# Minibinder design against methylated-DNA--[protein]-cysteine S-methyltransferase

The target is methylated-DNA--[protein]-cysteine S-methyltransferase from Syntrophomonadaceae.

Target sequence: MNWYFFYTPWGWAALHADERTVAHSALPTPSPLKLLTLVTQTGAKIRFVSIDDHFHPLVNSFRAYFQGEIIHDWHVNLSLQGLPPFSQQVLQYVYSIPYGETSTYGEVAAAVGSPRAARAVGQVLSRNPIPIIIPCHRILAKNGLGGFTAPQGIEMKKRLLQMEQNRLHKTSLSIV

Starting binder: MRLRYLLLALAAAAESGGEVDAREVLRAAERRAGSSPRSLASVRQSLKERGWEFVEDVARRYGVPREHAEEVRRLLR

Here is the predicted structure of the unmutated complex.
């Protein structure tokens, strides 16, 4: 498994992945040195991926998402085996939430068989190792956005949700 | 300086087939080499010898905006 570093319209992003499996992702940031510091803690080597690359489909899909494209299926396995069973259940369920759709922490808790565990769902999602591919930004509090662990915090969550809604409105209009 | 170190790392990646040791880049960019990082001097000289067209080409290939490549150009002068 390698760390892949690449530029997106939202800044520098990274994926810790191989051909079929993803273990980590890093949300886009204008400060690539912070990403390098994070990855250095793993001792991994980094591969920079060009915009005309044809050999890294996951990188290309991740880049396309930040270009405003709808990604229906990432075609990857999630490397979650090191996490507690509840965390795995929550993350697997959230992975299934489609582009442009949302759910609540309570609904996720109910869906994984622990309907009183909304707060625990929130703690799992605050430590989501693979943001975007596991779309924790699509999980809202009952009375608002809730939290988001990112360099830009809740503003990035709002921006992600707005991008998805804007894209769906454009797609709906184009079929008319 | 951070964007300059990134473009130097991308140039090194282009020379080595796309792989870069993150620890060496961070050491060169931050504080492991002190105030005069020798590893950056070699890469900086290579970038000066290759010239602006090389820096712009690397930036374009990796999707880095032209204004970020211009910042490196100013730092190499």
């Amino acid at each position: 498994m390698n760390w892949y570093f690449f530029y997106t319209p939202w800044g520098w992003a990274a994926l810790h992945a191989d051909e079929r499996t993803v273990a980590h992702s890093a949300l886009p940031t204008p400060s690539p040195l912070k990403l390098l510091t994070l990855v250095t803690q793993t001792g991994a080597k980094i591969r920079f991926v060009s915009i005309d690359d044809h050999f890294h489909p996951l990188v290309n899909s991740f880049r396309a998402y930040f270009q405003g494209e709808i990604i229906h299926d990432w075609h990857v396995n999630l490397s979650l085996q090191g996490l507690p069973p509840f965390s795995q259940q929550v993350l697997q369920y959230v992975y299934s939430i489609p582009y442009g759709e949302t759910s609540t922490y309570g609904e996720v808790a109910a869906a994984v068989g622990s309907p009183r565990a909304a707060r625990a769902v929130g703690q799992v999602l605050s430590r989501n190792p693979i943001p975007i591919i596991i779309p924790c930004h699509r999980i809202l509090a009952k009375n608002g956005l809730g939290g988001f662990t990112a360099p830009q915090g809740i503003e990035m969550k709002k921006r992600l949700l707005q991008m998805e809604q804007n894209r769906l409105h454009k797609t709906s209009l184009s079929i008319v | 300086m951070r964007l300059r170190y990134l473009l130097l790392a991308l140039a090194a990646a282009a020379e080595s087939g796309g792989e870069v040791d993150a620890r060496e880049v961070l050491r060169a960019a931050e504080r492991r080499a002190g105030s005069s990082p020798r590893s950056l001097a070699s890469v900086r000289q290579s970038l000066k010898e290759r010239g602006w067209e090389f820096v712009e080409d690397v930036a374009r290939r990796y999707g880095v905006p032209r204004e970020h490549a211009e910042e490196v150009r100013r730092l190499l002068r």

All structures and binding effects described here are computed rather than measured.

## Helix 1 and the neighboring strand

Taken together, binder substitutions L10I, E19D and A22R are predicted to disfavor binding. In the starting binder, L10 rests against target W12 and F48, E19 grazes target R47, and A22 meets target I46. The variant cannot be placed reliably, though arginine may be too bulky for alanine's space. The starting binder remains the parent sequence, which only a predicted improvement replaces.

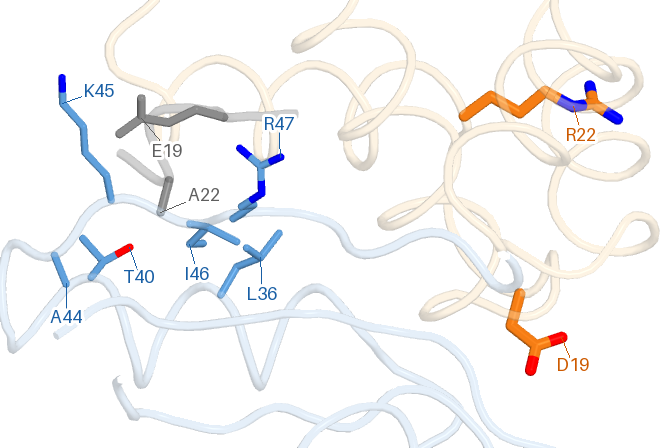
A22R and E19D overlaid on the parent pose near target K45, I46 and R47, with old side chains gray, new ones orange and target residues blue. Each close-up shows one of several predicted models, with close polar atoms joined by dashes; only those that persist from model to model count as bonds in the text.

Variant L3Q/L10M/S35R behaves as an improved binder in the prediction and becomes the parent sequence. L3 has no steady partner, whereas Q3 hydrogen-bonds to the backbone of target P30 and touches target P32. M10 keeps leucine's contacts with target W12 and F48, and its flexible side chain may fit these rings better. Position 35 stays free of the target, while binder V25 gains contact with target L36. No single substitution can be credited.

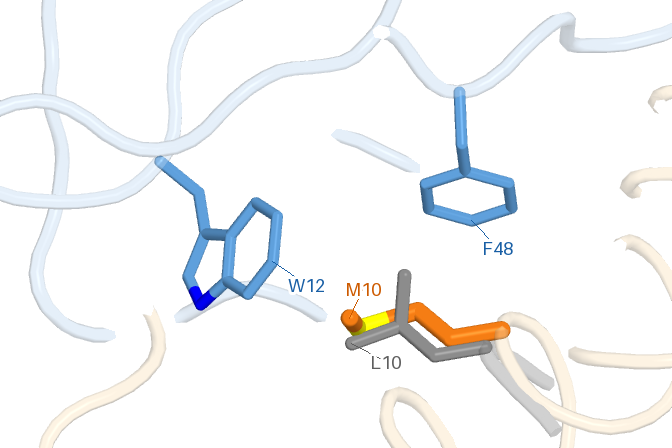
L10M beside target W12 and F48.

## Helix 2 and the C-terminal region

The interface after H68S is predicted to be far less stable. Binder H68 lies against target Y7, and the serine variant has no dependable pose. Because this substitution comes alone, it suggests that the histidine ring supplies packing that a short serine cannot.

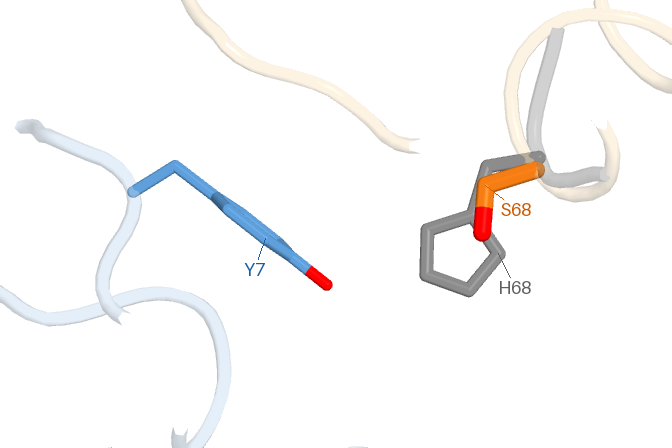
H68S beside target Y7.

With A29R, R61K and V64F, predicted binding goes down. Position 29 still touches target L33, and position 64 still touches target W12. K61 keeps the backbone hydrogen bond to target I51 and adds contact with target S50. The larger side chains at 29 and 64 may fit less comfortably, but the contacts do not explain the decline.

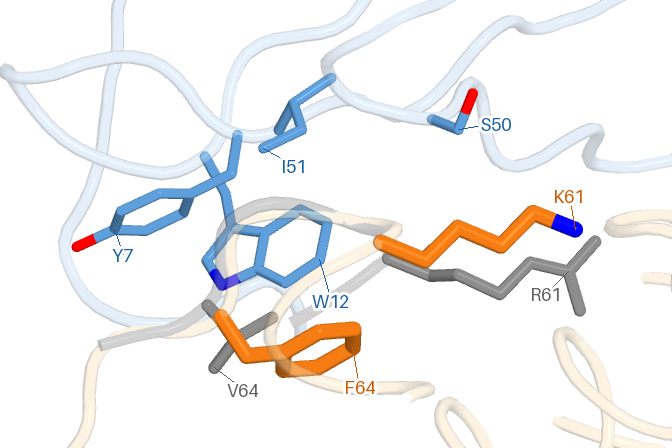
R61K and V64F with target Y7, W12, S50 and I51.

As a set, E19Q, A22G and Y62F appear to strongly disfavor modelled binding. In the parent sequence, E19 touches target K45, A22 meets target I46, and Y62 lies along target F48, V49 and S50. The variant's placement is uncertain. It loses a charge and a hydroxyl group, and glycine may loosen helix 2, so several causes are possible.

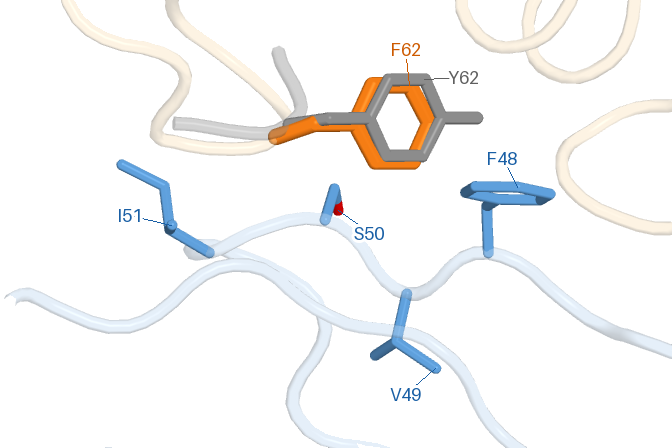
Y62F with target F48, V49, S50 and I51.

Variant R66E is computed to be a compromised binder. Neither residue at this helix 5 position makes steady contact with the target, and binder R61 even gains contact with target S50. The charge reversal may act indirectly, since the contacts offer no explanation.

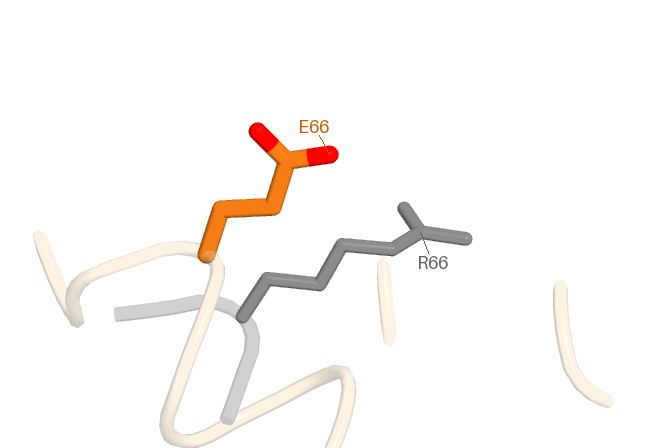
R66E, with no target residue close enough to draw.

## Helices 1 and 2 and their surroundings

After M10L, R23E and V64I, the modelled interface is much less stable. M10 reaches both target W12 and F48, while the restored leucine here touches only F48. Position 23 stays against target T40 despite its reversed charge, and position 64 stays against target W12. Reduced packing at position 10 is a plausible cause, although the other substitutions may contribute.

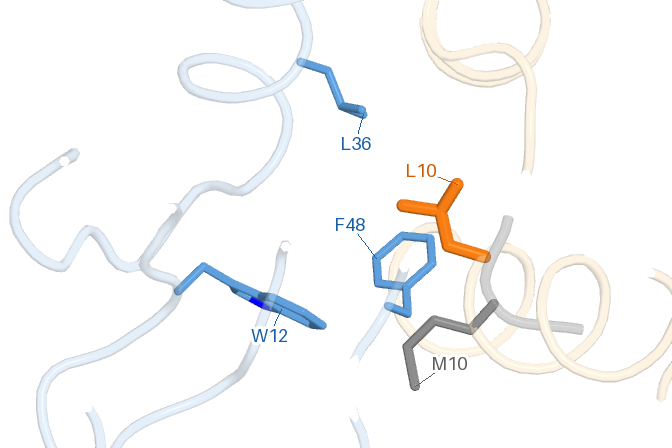
M10L with target W12, L36 and F48.

Expected binding drops sharply with A9W, L26N and G63W. In the parent sequence, A9 sits against target F48, L26 covers target L33, L36 and T40, and G63 brushes target Y7 and I51. No reliable pose emerges for the variant. The tryptophans may crowd sites held by very small residues, and asparagine brings a polar amide to a largely nonpolar patch.

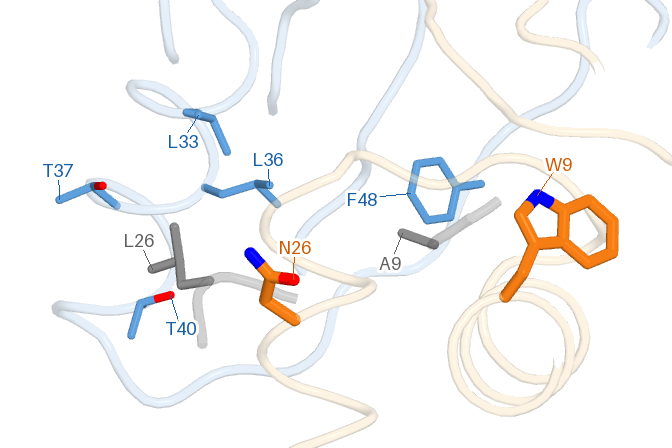
L26N and A9W overlaid on the parent pose near target L33, L36, T40 and F48.

In combination, R2L, M10E and G17S are predicted to strongly disfavor binding. Beforehand, R2 touches target L33, M10 lies against target W12 and F48, and G17 has no steady partner. The new contacts cannot be assigned, but burying a charged glutamate against aromatic rings would probably be costly.

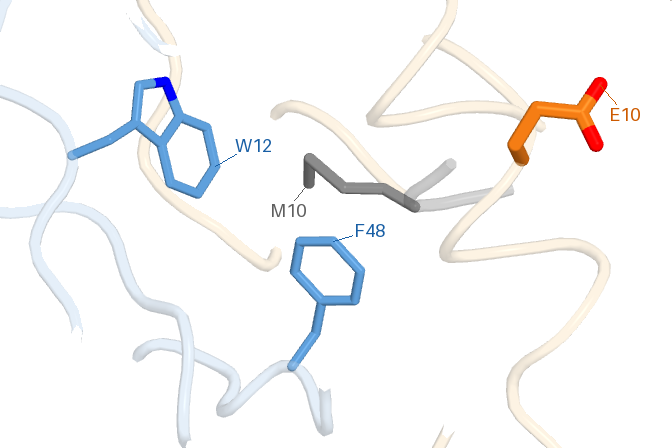
M10E overlaid on the parent pose beside target W12 and F48.

Variant L7V/E30R/W52F is modelled as an improved binder and becomes the parent sequence. None of the old residues contacts the target steadily. V7 now grazes target W12 and R30 grazes target L33 and T37, while F52 stays out of contact. Elsewhere, binder Q3 gains a hydrogen bond to target W12, binder A22 forms a backbone hydrogen bond with target A44, and binder R23 touches that same alanine. The substitutions may therefore help by adjusting how the binder sits.

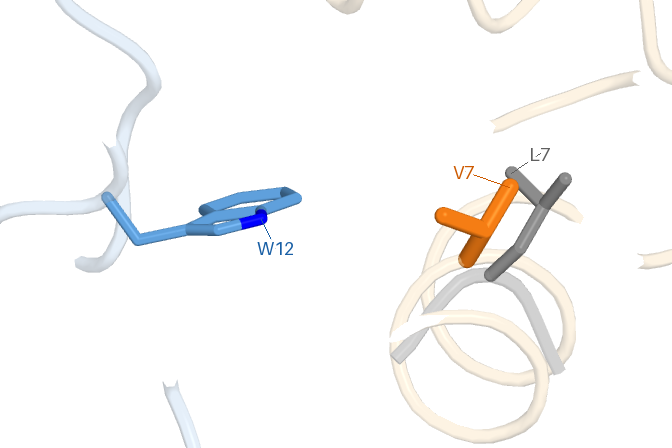
L7V beside target W12.

## The strand pairing

The interface after R2K, E19Q and V20Y is computed to be far less stable. In the parent sequence, E19 lies against target K45 and R47 and forms a salt bridge with the latter. V20 shares a backbone hydrogen bond with target I46 and nestles against target I46 and F48. Q19 and Y20 keep none of these contacts, and position 2 has no steady partner in either design. The pose shifts, binder Q3 loses its hydrogen bonds to target W12 and P30, and binder A22 leaves target V39. The lost charge, the bulky tyrosine or both may unseat the strand.

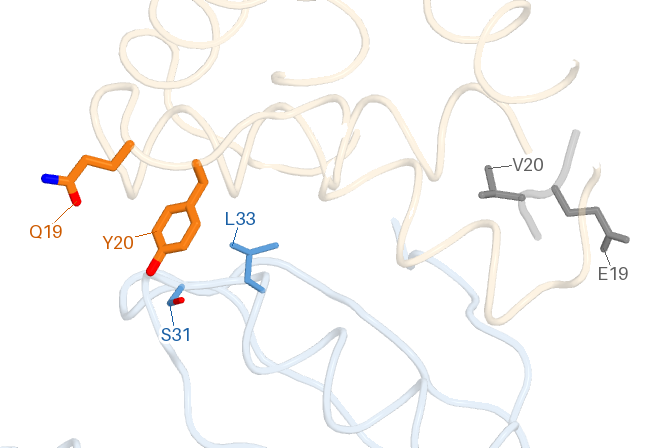
V20Y and E19Q near target S31 and L33, with the parent binder overlaid on the new pose.

With E19N, L26V and Y62S, predicted binding falls steeply. The variant has no trustworthy pose, but each substitution shortens a contacting side chain. Asparagine cannot reproduce the salt bridge to target R47, valine has less reach toward target L33 and L36, and serine lacks the ring that covers target F48, V49 and S50.

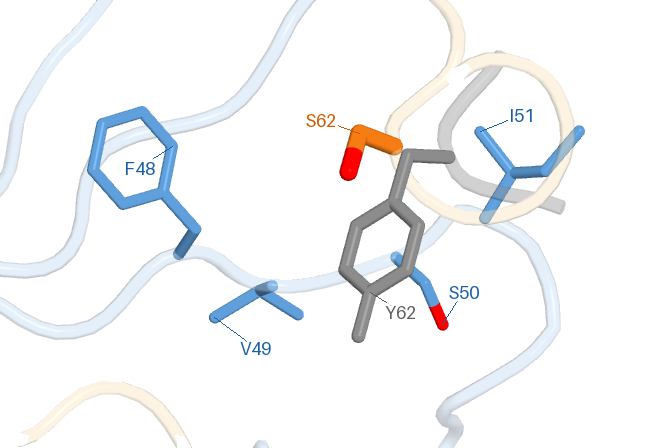
Y62S with target F48, V49, S50 and I51.

## Helices 2 and 4

Taken together, L26A, R61V and Y62W appear to weigh heavily against modelled binding. In the parent sequence, L26 meets target L33 and L36, R61 makes a backbone hydrogen bond with target I51, and Y62 covers target F48 through S50. The new arrangement is uncertain. Alanine may leave a gap, valine may strain helix 4, and tryptophan may overfill the tyrosine site.

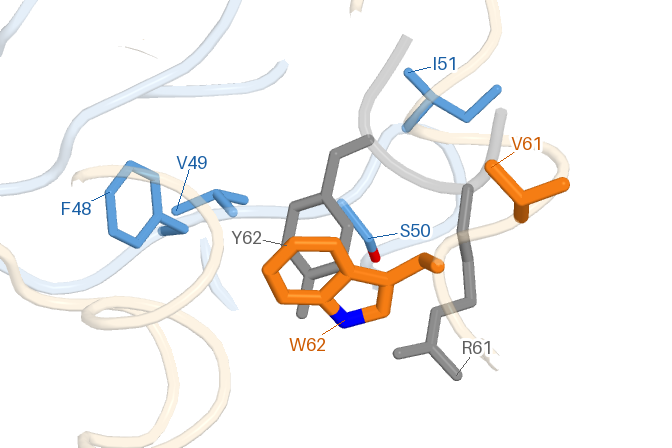
Y62W and R61V overlaid on the parent pose along target F48 through I51.

Variant R23M/L26F/Y62W behaves as a severely compromised binder in the prediction. It replaces the arginine touching target T40 and A44, and enlarges the side chains facing target L33 and L36 and target F48 through S50. It cannot be positioned with confidence, but the result suggests that hydrophobic bulk does not make up for poor fit.

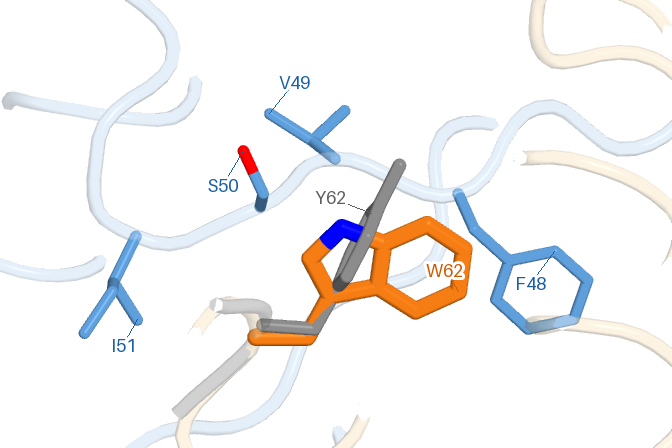
Y62W with target F48, V49, S50 and I51.

After R23N, R30I and Y62I, the interface is expected to be much less stable. The parent's R23 touches target T40 and A44, and its R30 only skims target L33 and T37. The variant's contacts are unresolved. Asparagine may be too short, and branched isoleucine probably cannot lie along target F48 through S50 as tyrosine does.

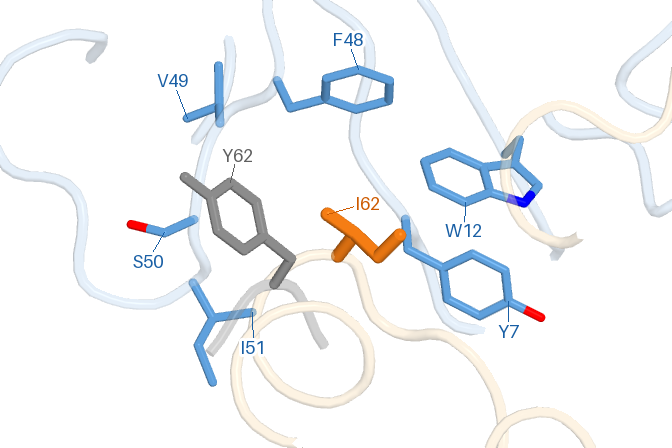
Y62I overlaid on the parent pose near target Y7, W12 and F48 through I51.

## Helix 3, outside the contact surface

With R38A, computed binding goes down. Neither residue contacts the target steadily. However, binder L6 loses contact with target F5 and binder H68 loses its hydrogen bond to target Y7, while binder A9 gains contact with target F48. R38 may support the binder's shape from a distance.

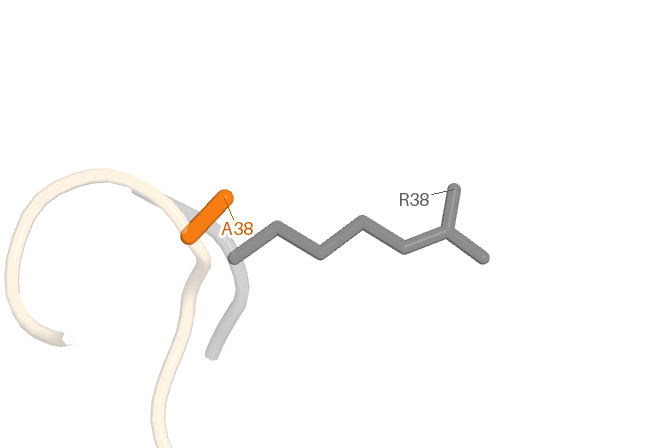
R38A, with no target residue close enough to draw.

Taken on its own, S39L is predicted to favor binding, and it is carried forward. Position 39 has no steady target contact before or after. Binder Y5 gains contacts with target P32 and L36, and binder Q3 settles against target W12. In exchange, Q3 loses its hydrogen bond to target P30, and binder Q3 and L6 leave target P32. Leucine favors helices more than serine does, so it may steady helix 3 and indirectly reposition the N-terminal region.

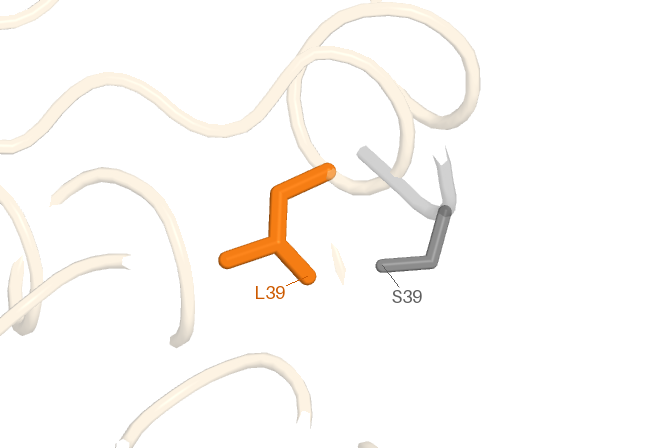
S39L, with the parent binder overlaid on the new pose and no target residue close enough to draw.

## The whole interface

The best design carries L3Q, L7V, L10M, E30R, S35R, S39L and W52F. It is predicted to bind far better than the starting binder, and its interface is modelled with confidence.

Final binder: MRQRYLVLAMAAAAESGGEVDAREVLRAARRRAGRSPRLLASVRQSLKERGFEFVEDVARRYGVPREHAEEVRRLLR

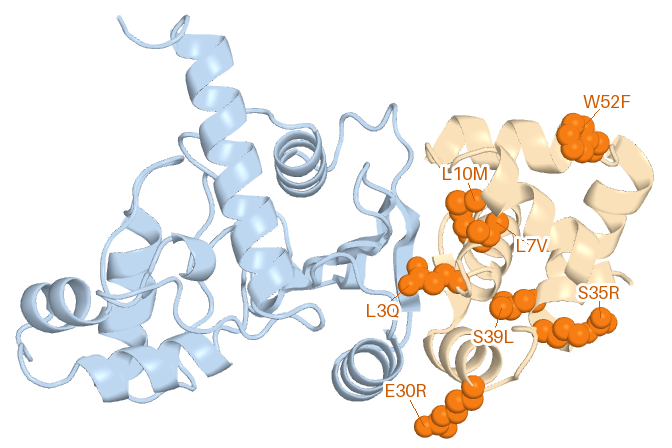
The final complex, with the target pale blue, the binder pale orange and side chains that differ from the start as orange spheres.

The predictions favor closely fitted nonpolar side chains around target W12 and F48, supplied by binder L6, A9, M10, A13 and V64. Nearby, they favor a hydrogen-bonding glutamine at binder position 3, which ends up bonded to the backbone of target T29. Binder Y5, V25 and L26 cover target L36, and binder H68 offers target Y7 both a ring and a hydrogen bond.

Along the target strand and its flanking loops, the predictions favor backbone hydrogen bonds from binder G18, V20, A22 and R61, a glutamate at position 19 facing target R47, and a tyrosine at position 62 over target F48 through S50.

Every design that replaces binder E19, A22, R23, L26, R61, Y62 or V64 is predicted to bind less well, although none of these substitutions is tested alone. The predictions argue against charged or polar residues at positions 10 and 26, extra bulk at 9, 20 and 22, and shortening H68 to serine. Outside the contact surface, they favor keeping R38 and R66 and placing leucine at position 39.